Mutating a nanobody against a WYL domain-containing protein

The starting design is a 123-residue nanobody (VHH), modelled against a WYL domain-containing protein from Pseudomonadota, possibly just one domain of it.

Target sequence: MQIITAIENKQLLSLTYKGLHRTVEPHAVGRSSTGNDVLRCYQITGAHTESGHDWNILTVAKIENLALTGQNFMAAQPDYKRGDKGMVTIYAEL

Starting nanobody: QVQLVESGGGLAKPGGSLRLSCVATGTLISIYDSGWYRQAPGKDRELVAEIYSSGGTKYADSVKGRFTISRDDAKNAVYLQMSDLKSEDTAVYYCNIENDRAPPNSVLDYEYWGQGTRVTVSS

Predicted complex (target, then binder):
Amino acid sequence: MQIITAIENKQLLSLTYKGLHRTVEPHAVGRSSTGNDVLRCYQITGAHTESGHDWNILTVAKIENLALTGQNFMAAQPDYKRGDKGMVTIYAEL
Amino acid sequence: QVQLVESGGGLAKPGGSLRLSCVATGTLISIYDSGWYRQAPGKDRELVAEIYSSGGTKYADSVKGRFTISRDDAKNAVYLQMSDLKSEDTAVYYCNIENDRAPPNSVLDYEYWGQGTRVTVSS
Repeated sequence: MQIITAIENKQLLSLTYKGLHRTVEPHAVGRSSTGNDVLRCYQITGAHTESGHDWNILTVAKIENLALTGQNFMAAQPDYKRGDKGMVTIYAEL
Repeated sequence: QVQLVESGGGLAKPGGSLRLSCVATGTLISIYDSGWYRQAPGKDRELVAEIYSSGGTKYADSVKGRFTISRDDAKNAVYLQMSDLKSEDTAVYYCNIENDRAPPNSVLDYEYWGQGTRVTVSS
């Protein structure tokens, strides 16, 4: 899965979610308690439905136009913690 | 504790109308994106309509022009007005709210579902 590789290599992703374009740092991908694959990511650029909320947890099936940007990030955001509670199974995490 | 309670389902004739309601307690519905999903017997759950916290909407192609989603922040509720009902609209309808902006370690879950309300359209 492209998302797993991007997490492992700390690669920035571009994507559209709910019609809004974003560039994100993928931090974790796993399966939620409702059975959906979800992506924990930190939004670097782009729009939200509301401003001031940089952390995203996105349903992978709703992501559109997913692509590598060709840029990397250095490290997880300082407030990131492994073992995301939104995931019952974690496929990859920083 | 967050709860979503759907109501307004029942039996309708083709061409008829129903209005579904979903009332939230334990949170403010306005901070979430809200939606109606449906599941017919033997089929997967599918999106019917969404209304975003910002007020934008999205509809499944099969219901465009017939169904309208709305939100009433004062009543903490989301509604689905269904018109020109068809037999293929027969399903259990579920209310959902989602916050894709939930930070790590948030005590709020990122989504909640109601228990569903049954709609039957039969001639």

The nanobody binds mainly through CDR3. D100 makes a backbone hydrogen bond with the target's strand at I57, P104 rests on target R40 and W55, and Y110 lies against target S32 and I57. Acidic residues from all three CDRs, namely D33, E50 and E98, form salt bridges with the target's lysines K18 and K62.

Nothing here is measured: the structures are predicted, and every effect on binding is a model's assessment of the interface. Numbering runs sequentially along each chain, not by an antibody scheme. All mutations are in the nanobody, and each mutant is built on and compared with the template, the best design up to that point.

1. D100→R and P104→W change CDR3. Besides its backbone bond, D100 touches target Y17 and L58 and forms a salt bridge with target R22, while P104 sits on target R40 and W55. The mutant underperforms in silico, and the model cannot place it reliably. An arginine facing R22 may be repelled, and losing the proline may loosen the loop, but the two effects cannot be separated.

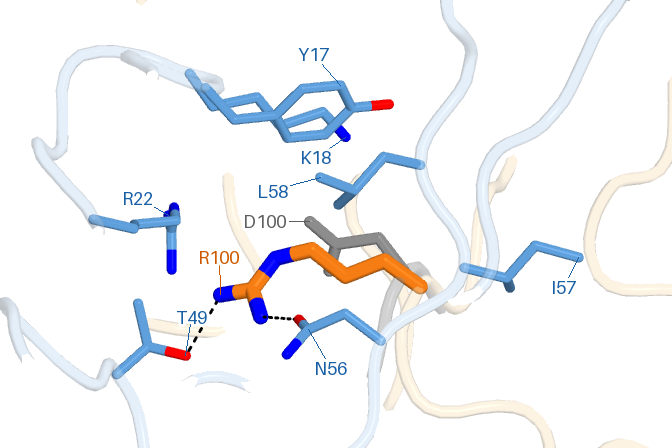
Close-up of D100→R near target Y17, R22, I57 and L58, with the old side chain gray, the new one orange and target residues blue. Each close-up shows one of several predicted models, with close polar atoms joined by dashes; only those that persist from model to model count as bonds in the text.

2. D33→P in CDR1 replaces a salt-bridge partner of target K18, and S53→A in CDR2 replaces a residue with no steady contact. By the model, this mutant is less likely to bind. No dependable pose emerges. Proline is the likelier cause, since it both removes the charge and constrains the backbone.

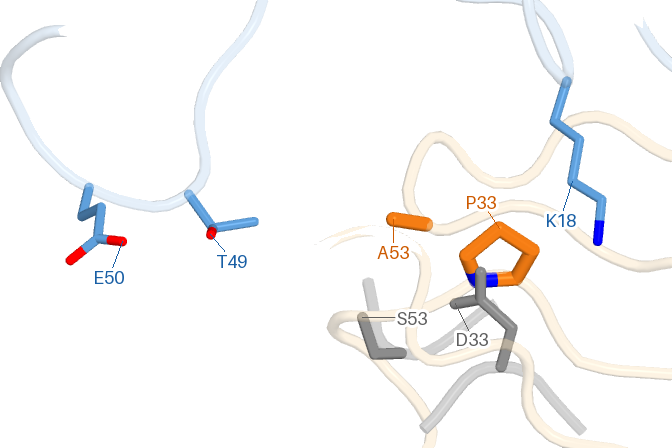
Close-up of D33→P and S53→A with target K18, T49 and E50.

3. P104→T and N105→S alter the part of CDR3 where the proline meets target R40 and W55 and the asparagine grazes target K81 and K85. Binding is predicted to be weaker, and the pose is uncertain. Both mutants lacking P104 have now lost ground, which suggests that its ring matters, although each carries a second mutation.

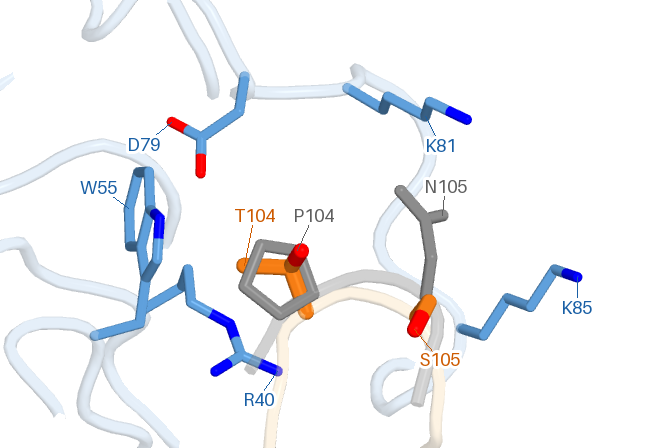
Close-up of P104→T and N105→S with target R40, W55, K81 and K85.

4. D33→E lengthens the acid paired with target K18, and V107→I enlarges a CDR3 residue that only brushes target K85. The prediction is essentially unchanged, so the template stays. E33 still touches K18 but without the salt bridge, and I107 finds no steady partner. That particular salt bridge seems dispensable, at least while an acid remains nearby.

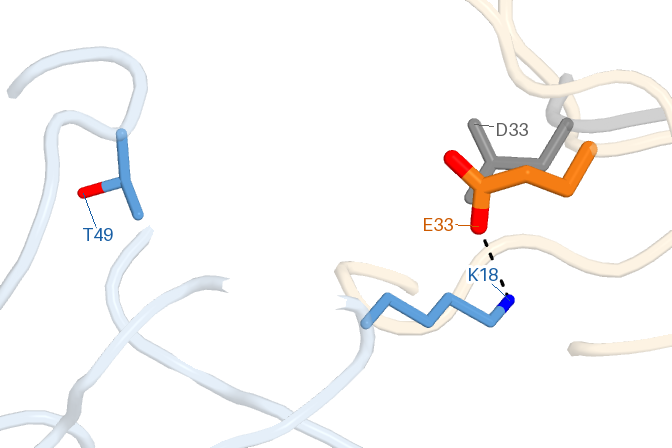
Close-up of D33→E with target K18 and T49.

5. D100→M removes the charge facing target R22, and S106→E replaces a residue with a backbone hydrogen bond to target K85. In silico the mutant performs on a par with the template and is not kept. M100 retains the backbone bond and contacts target Y17, K18, N56 and L58, while E106 hardly reaches K85. The nanobody's E50 gains a salt bridge to K18, and its V107 settles against K85. Gains and losses may simply cancel.

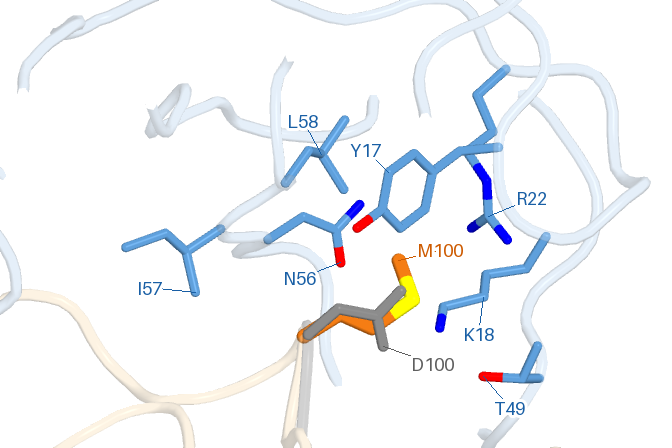
Close-up of D100→M with target Y17, K18, R22, N56, I57 and L58.

6. D100→L is made alone, putting a branched hydrophobe where aspartate met target Y17, R22 and L58. The mutation is predicted to destabilize the complex, and no reliable pose results. Since the methionine mutant held up without the R22 salt bridge, leucine's shape may matter more than the missing charge.

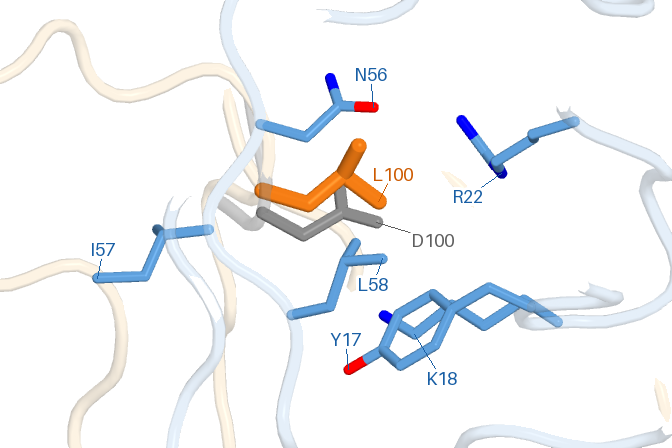
Close-up of D100→L with target Y17, R22, I57 and L58.

7. D100→H and A102→Y introduce rings at two residues involved in backbone hydrogen bonds, to target I57 and R40 respectively. The model rates this mutant less likely to bind and gives it no settled position. Crowding could disturb those bonds, but either mutation might be responsible.

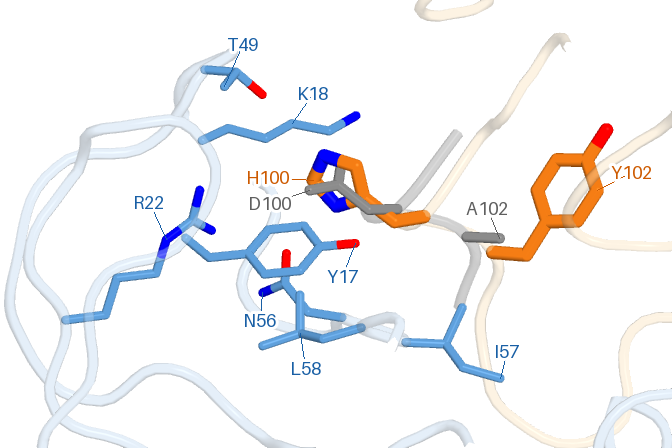
Close-up of D100→H, from the mutant that also carries A102→Y, with target Y17, R22, I57 and L58.

8. S54→F changes a CDR2 residue with no steady contact, and D100→Y again replaces the partner of target R22. The mutant outperforms the starting design in silico and becomes the template. F54 reaches target L20 and H48. Y100 keeps the backbone bond to target I57 and spreads across Y17, K18, R22, N56 and L58. The added buried surface plausibly outweighs the lost salt bridge, though neither ring can take the credit alone.

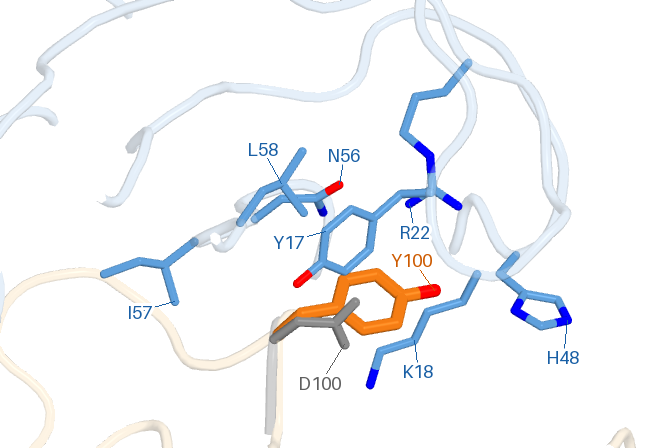
Close-up of D100→Y with target Y17, K18, R22, H48, N56, I57 and L58.

9. Y52→D in CDR2 and R101→S in CDR3 shorten side chains that lie against target K18 and H48, respectively. Predicted binding is much weaker, with no trustworthy pose. An acid beside K18 might look attractive, but the lysine also has a hydrocarbon stem, which aspartate would cover poorly. The loss of R101 may contribute too.

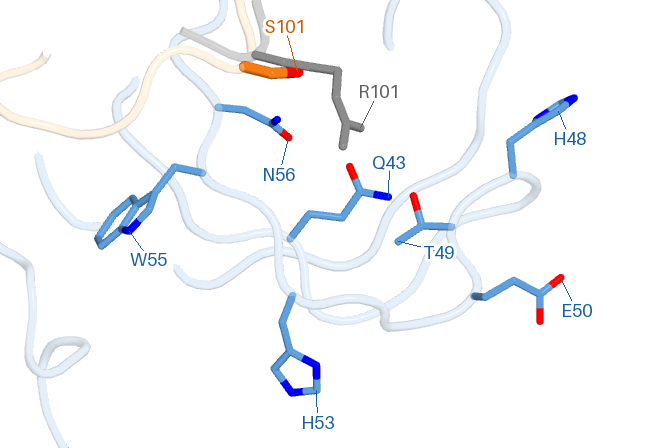
Close-up of R101→S with target Q43, H48, H53, W55 and N56.

10. E98→L replaces a CDR3 glutamate that hydrogen-bonds to target Y17 and bridges both target K18 and K62. This single mutation is predicted to destabilize the complex severely, and the model no longer finds a convincing pose. Leucine can make none of those polar interactions, so E98 appears to be an anchor.

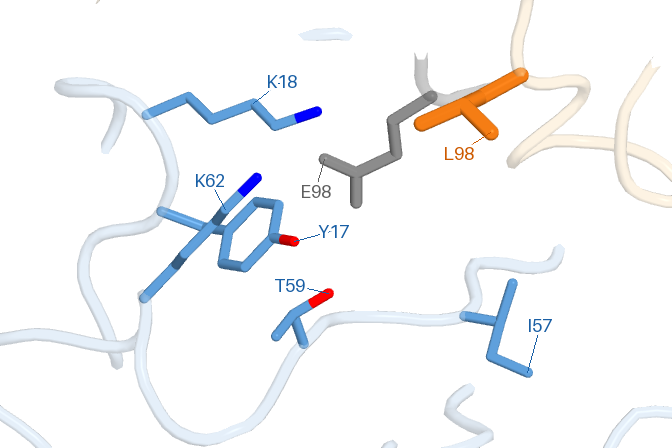
Close-up of E98→L with target Y17, K18 and K62.

11. E50→R reverses a CDR2 charge paired with target K62. Y110→F removes the hydroxyl from a ring that contacts target S32, V38 and I57 and hydrogen-bonds to S32. The mutant underperforms by a wide margin in silico and cannot be placed with confidence. Repulsion between the new arginine and the target's lysines is a natural explanation, though this pair alone does not establish it.

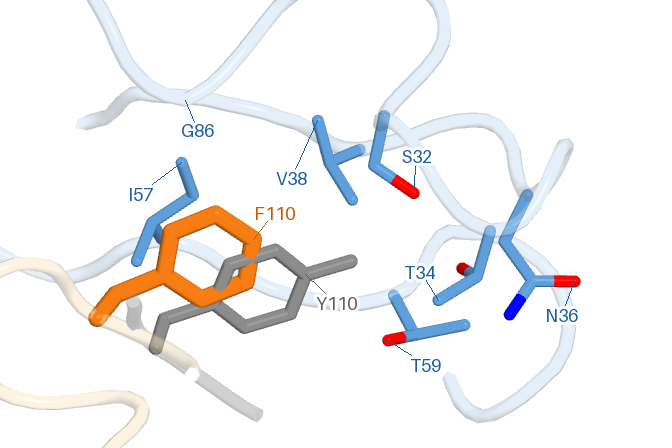
Close-up of Y110→F with target S32, V38 and I57.

12. E111→G strips the side chain from a CDR3 residue hydrogen-bonded to target T34 and N36. The mutant is predicted to bind more weakly. G111 makes no steady contact, and the nanobody's Y100 slips off target R22. The lost hydrogen bonds probably account for this, perhaps along with a more flexible loop.

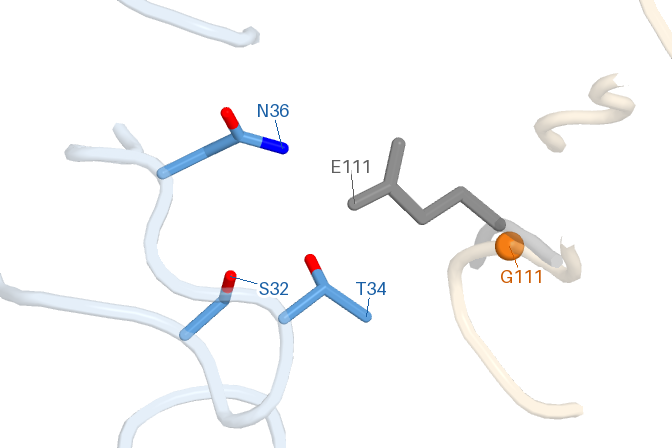
Close-up of E111→G with target S32, T34 and N36.

13. Y52→K swaps the ring lying against target K18 for another lysine. By the model, binding becomes far less likely. K52 makes only a glancing contact with K18, and the nanobody's Y100 again loses target R22. Like charges probably keep the lysines apart, leaving the stem of K18 uncovered.

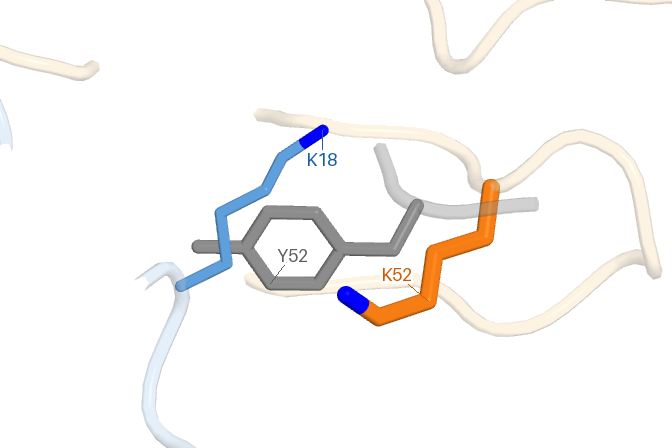
Close-up of Y52→K with target K18.

14. Y100→S removes the ring spread over target Y17, K18, R22, N56 and L58, and N105→D acidifies a residue that skims the target from K81 to K85. The pair is predicted to bind more tightly, and both mutations enter the template. S100 keeps only target Y17 and the backbone bond to I57, and D105 has no steady contact. The nanobody's E111 now nestles against target T34, while its R101 comes close to the like-charged target R22. These contacts do not readily explain the gain, but they show that a large side chain at 100 is not required.

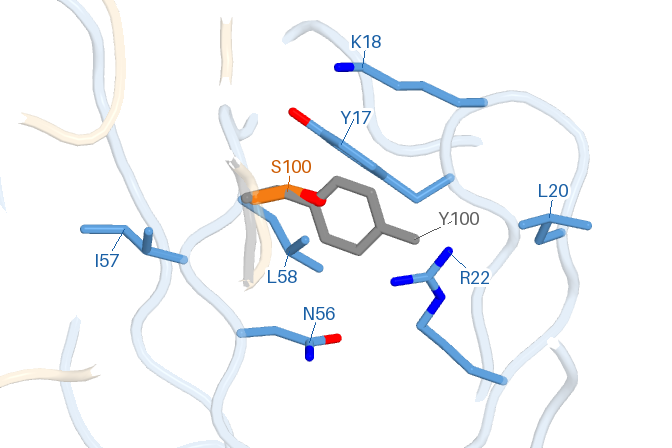
Close-up of Y100→S with target Y17, K18, R22, N56, I57 and L58.

15. Y110→F is now made alone, removing the hydroxyl bonded to target S32. Predicted binding stays about the same, and tyrosine is retained. F110 still covers target S32, V38 and I57. The nanobody's E111 loses some of its hold on target T34 and N36, while its R101 moves away from target R22. The ring seems to matter more than the hydroxyl, which points to E50→R as the main problem in mutant 11, albeit on an earlier template.

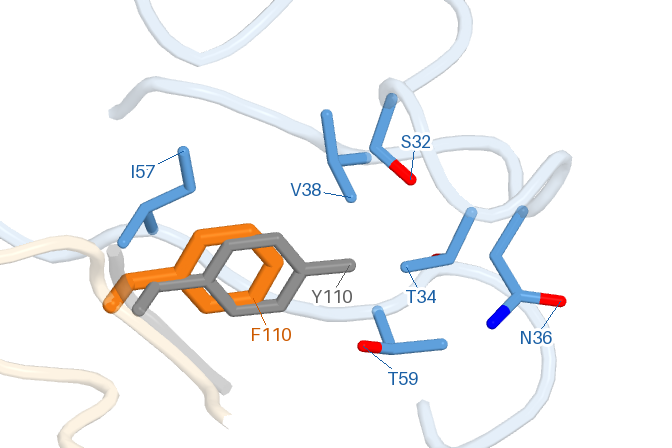
Close-up of Y110→F with target S32, T34, N36, V38 and I57.

16. Y52→L puts a smaller, aliphatic side chain in place of the ring against target K18. It is predicted to stabilize the complex, and this mutant becomes the template. L52 keeps the contact, and the nanobody's E50 gains a salt bridge to K18, while its K58 loses one to target E64. Leucine probably covers the lysine's stem while leaving room for an acid to reach the tip. That fits the poor results with charged residues at 52.

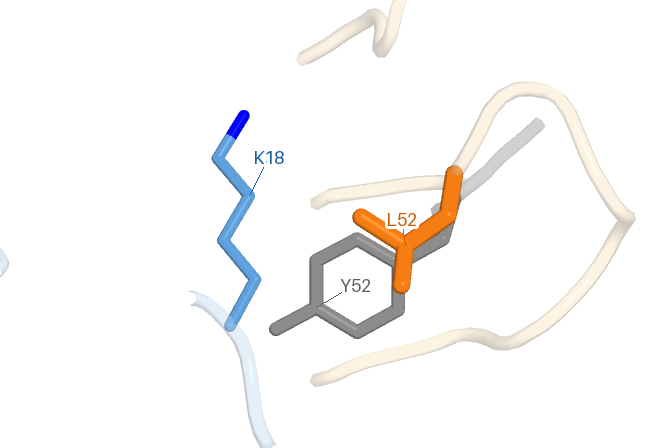
Close-up of Y52→L with target K18.

17. E98→I replaces the glutamate bound to target Y17, K18 and K62, and P103→E changes a proline on the fringe of target R40 and W55. In silico the mutant underperforms heavily, and its pose is unresolved. This echoes E98→L, so losing the glutamate is probably explanation enough, and little can be said about position 103.

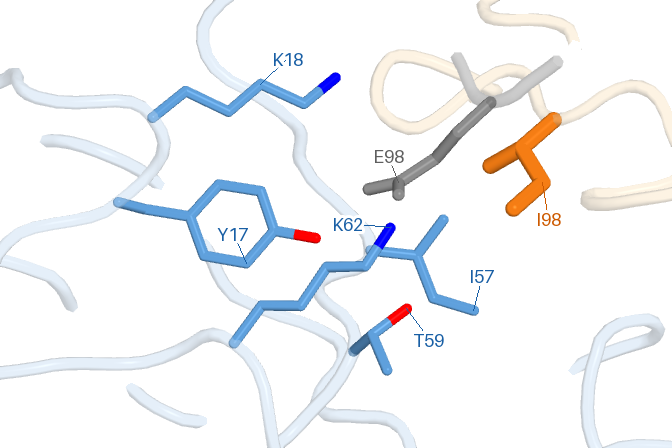
Close-up of E98→I with target Y17, K18 and K62.

18. E50→Y replaces an acid now paired with target K18, and R101→M replaces a residue in light contact with target H48, W55 and N56. The model finds this mutant much less likely to bind. Y50 touches K18 without a salt bridge, and M101 leans on H48. The nanobody's D33 also loses its close fit against K18, and its Y110 loses a hydrogen bond to target N36. As with E50→R, the missing acid is a plausible cause, though R101→M cannot be excluded.

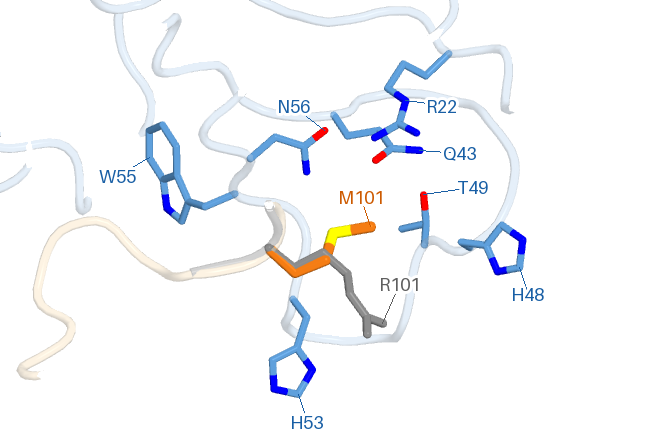
Close-up of R101→M with target R22, H48, W55 and N56.

19. F54→W enlarges a ring that by now only skims target L20. Y110→L replaces the ring that covers target S32, V38 and I57 and hydrogen-bonds to S32 and N36. The complex is predicted to be strongly destabilized. W54 reaches target L20 and H48, and the nanobody's P103 gains a backbone bond to target R40, but L110 keeps only V38 and I57. The nanobody's Y37, S100 and E111 also lose contacts with target K62, Y17 and T34, respectively. Since phenylalanine was tolerated, position 110 may need a flat ring, or the tryptophan may shift the whole pose.

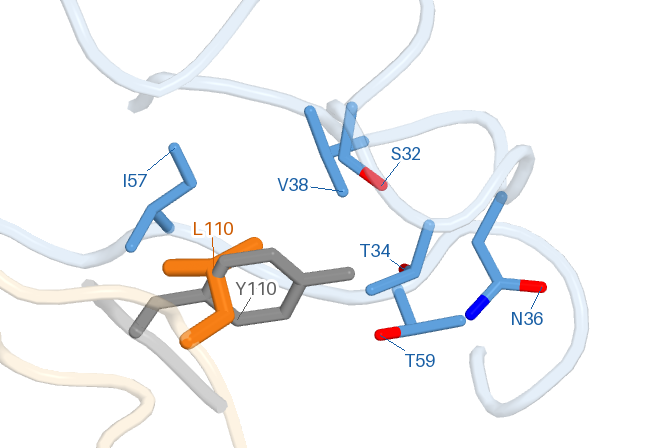
Close-up of Y110→L with target S32, N36, V38 and I57.

The best design overall is mutant 16, which differs from the start by Y52→L, S54→F, D100→S and N105→D. It is predicted to bind much more tightly than the starting nanobody, although confidence in its modelled interface is only moderate.

Final nanobody: QVQLVESGGGLAKPGGSLRLSCVATGTLISIYDSGWYRQAPGKDRELVAEILSFGGTKYADSVKGRFTISRDDAKNAVYLQMSDLKSEDTAVYYCNIENSRAPPDSVLDYEYWGQGTRVTVSS

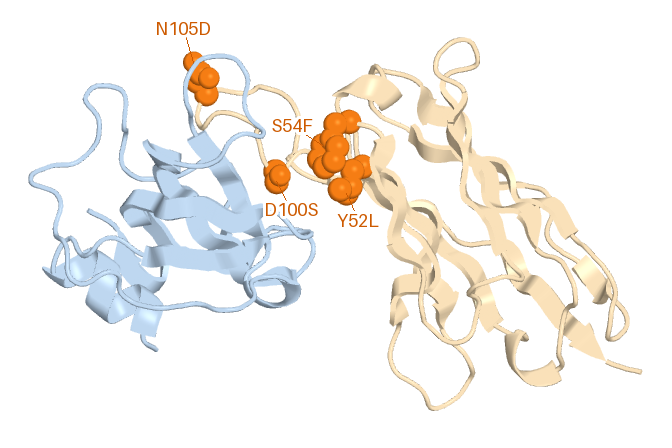
The whole final complex, with the target pale blue, the nanobody pale orange and the side chains that differ from the start as orange spheres.

Above all, the predictions favor a binder that accommodates the target's K18 and K62. That means glutamate at nanobody position 98, probably acids at 50 and 33 as well, and a nonpolar side chain at 52 against the stem of K18, where leucine does best of those tried. Along CDR3 they favor the backbone bonds from position 100 to target I57 and from A102 to target R40, proline at 104 over target R40 and W55, an aromatic ring at 110 over target S32, V38 and I57, and glutamate at 111 for target T34 and N36.

The side chain at 100 follows no simple rule: serine and tyrosine both appear in improved mutants, while leucine alone does worse than aspartate. F54 and D105 each arrived with another mutation, so their own value is unknown. The predictions argue against positive charges near the target's lysines, hydrophobic replacements for E98, and glycine at 111.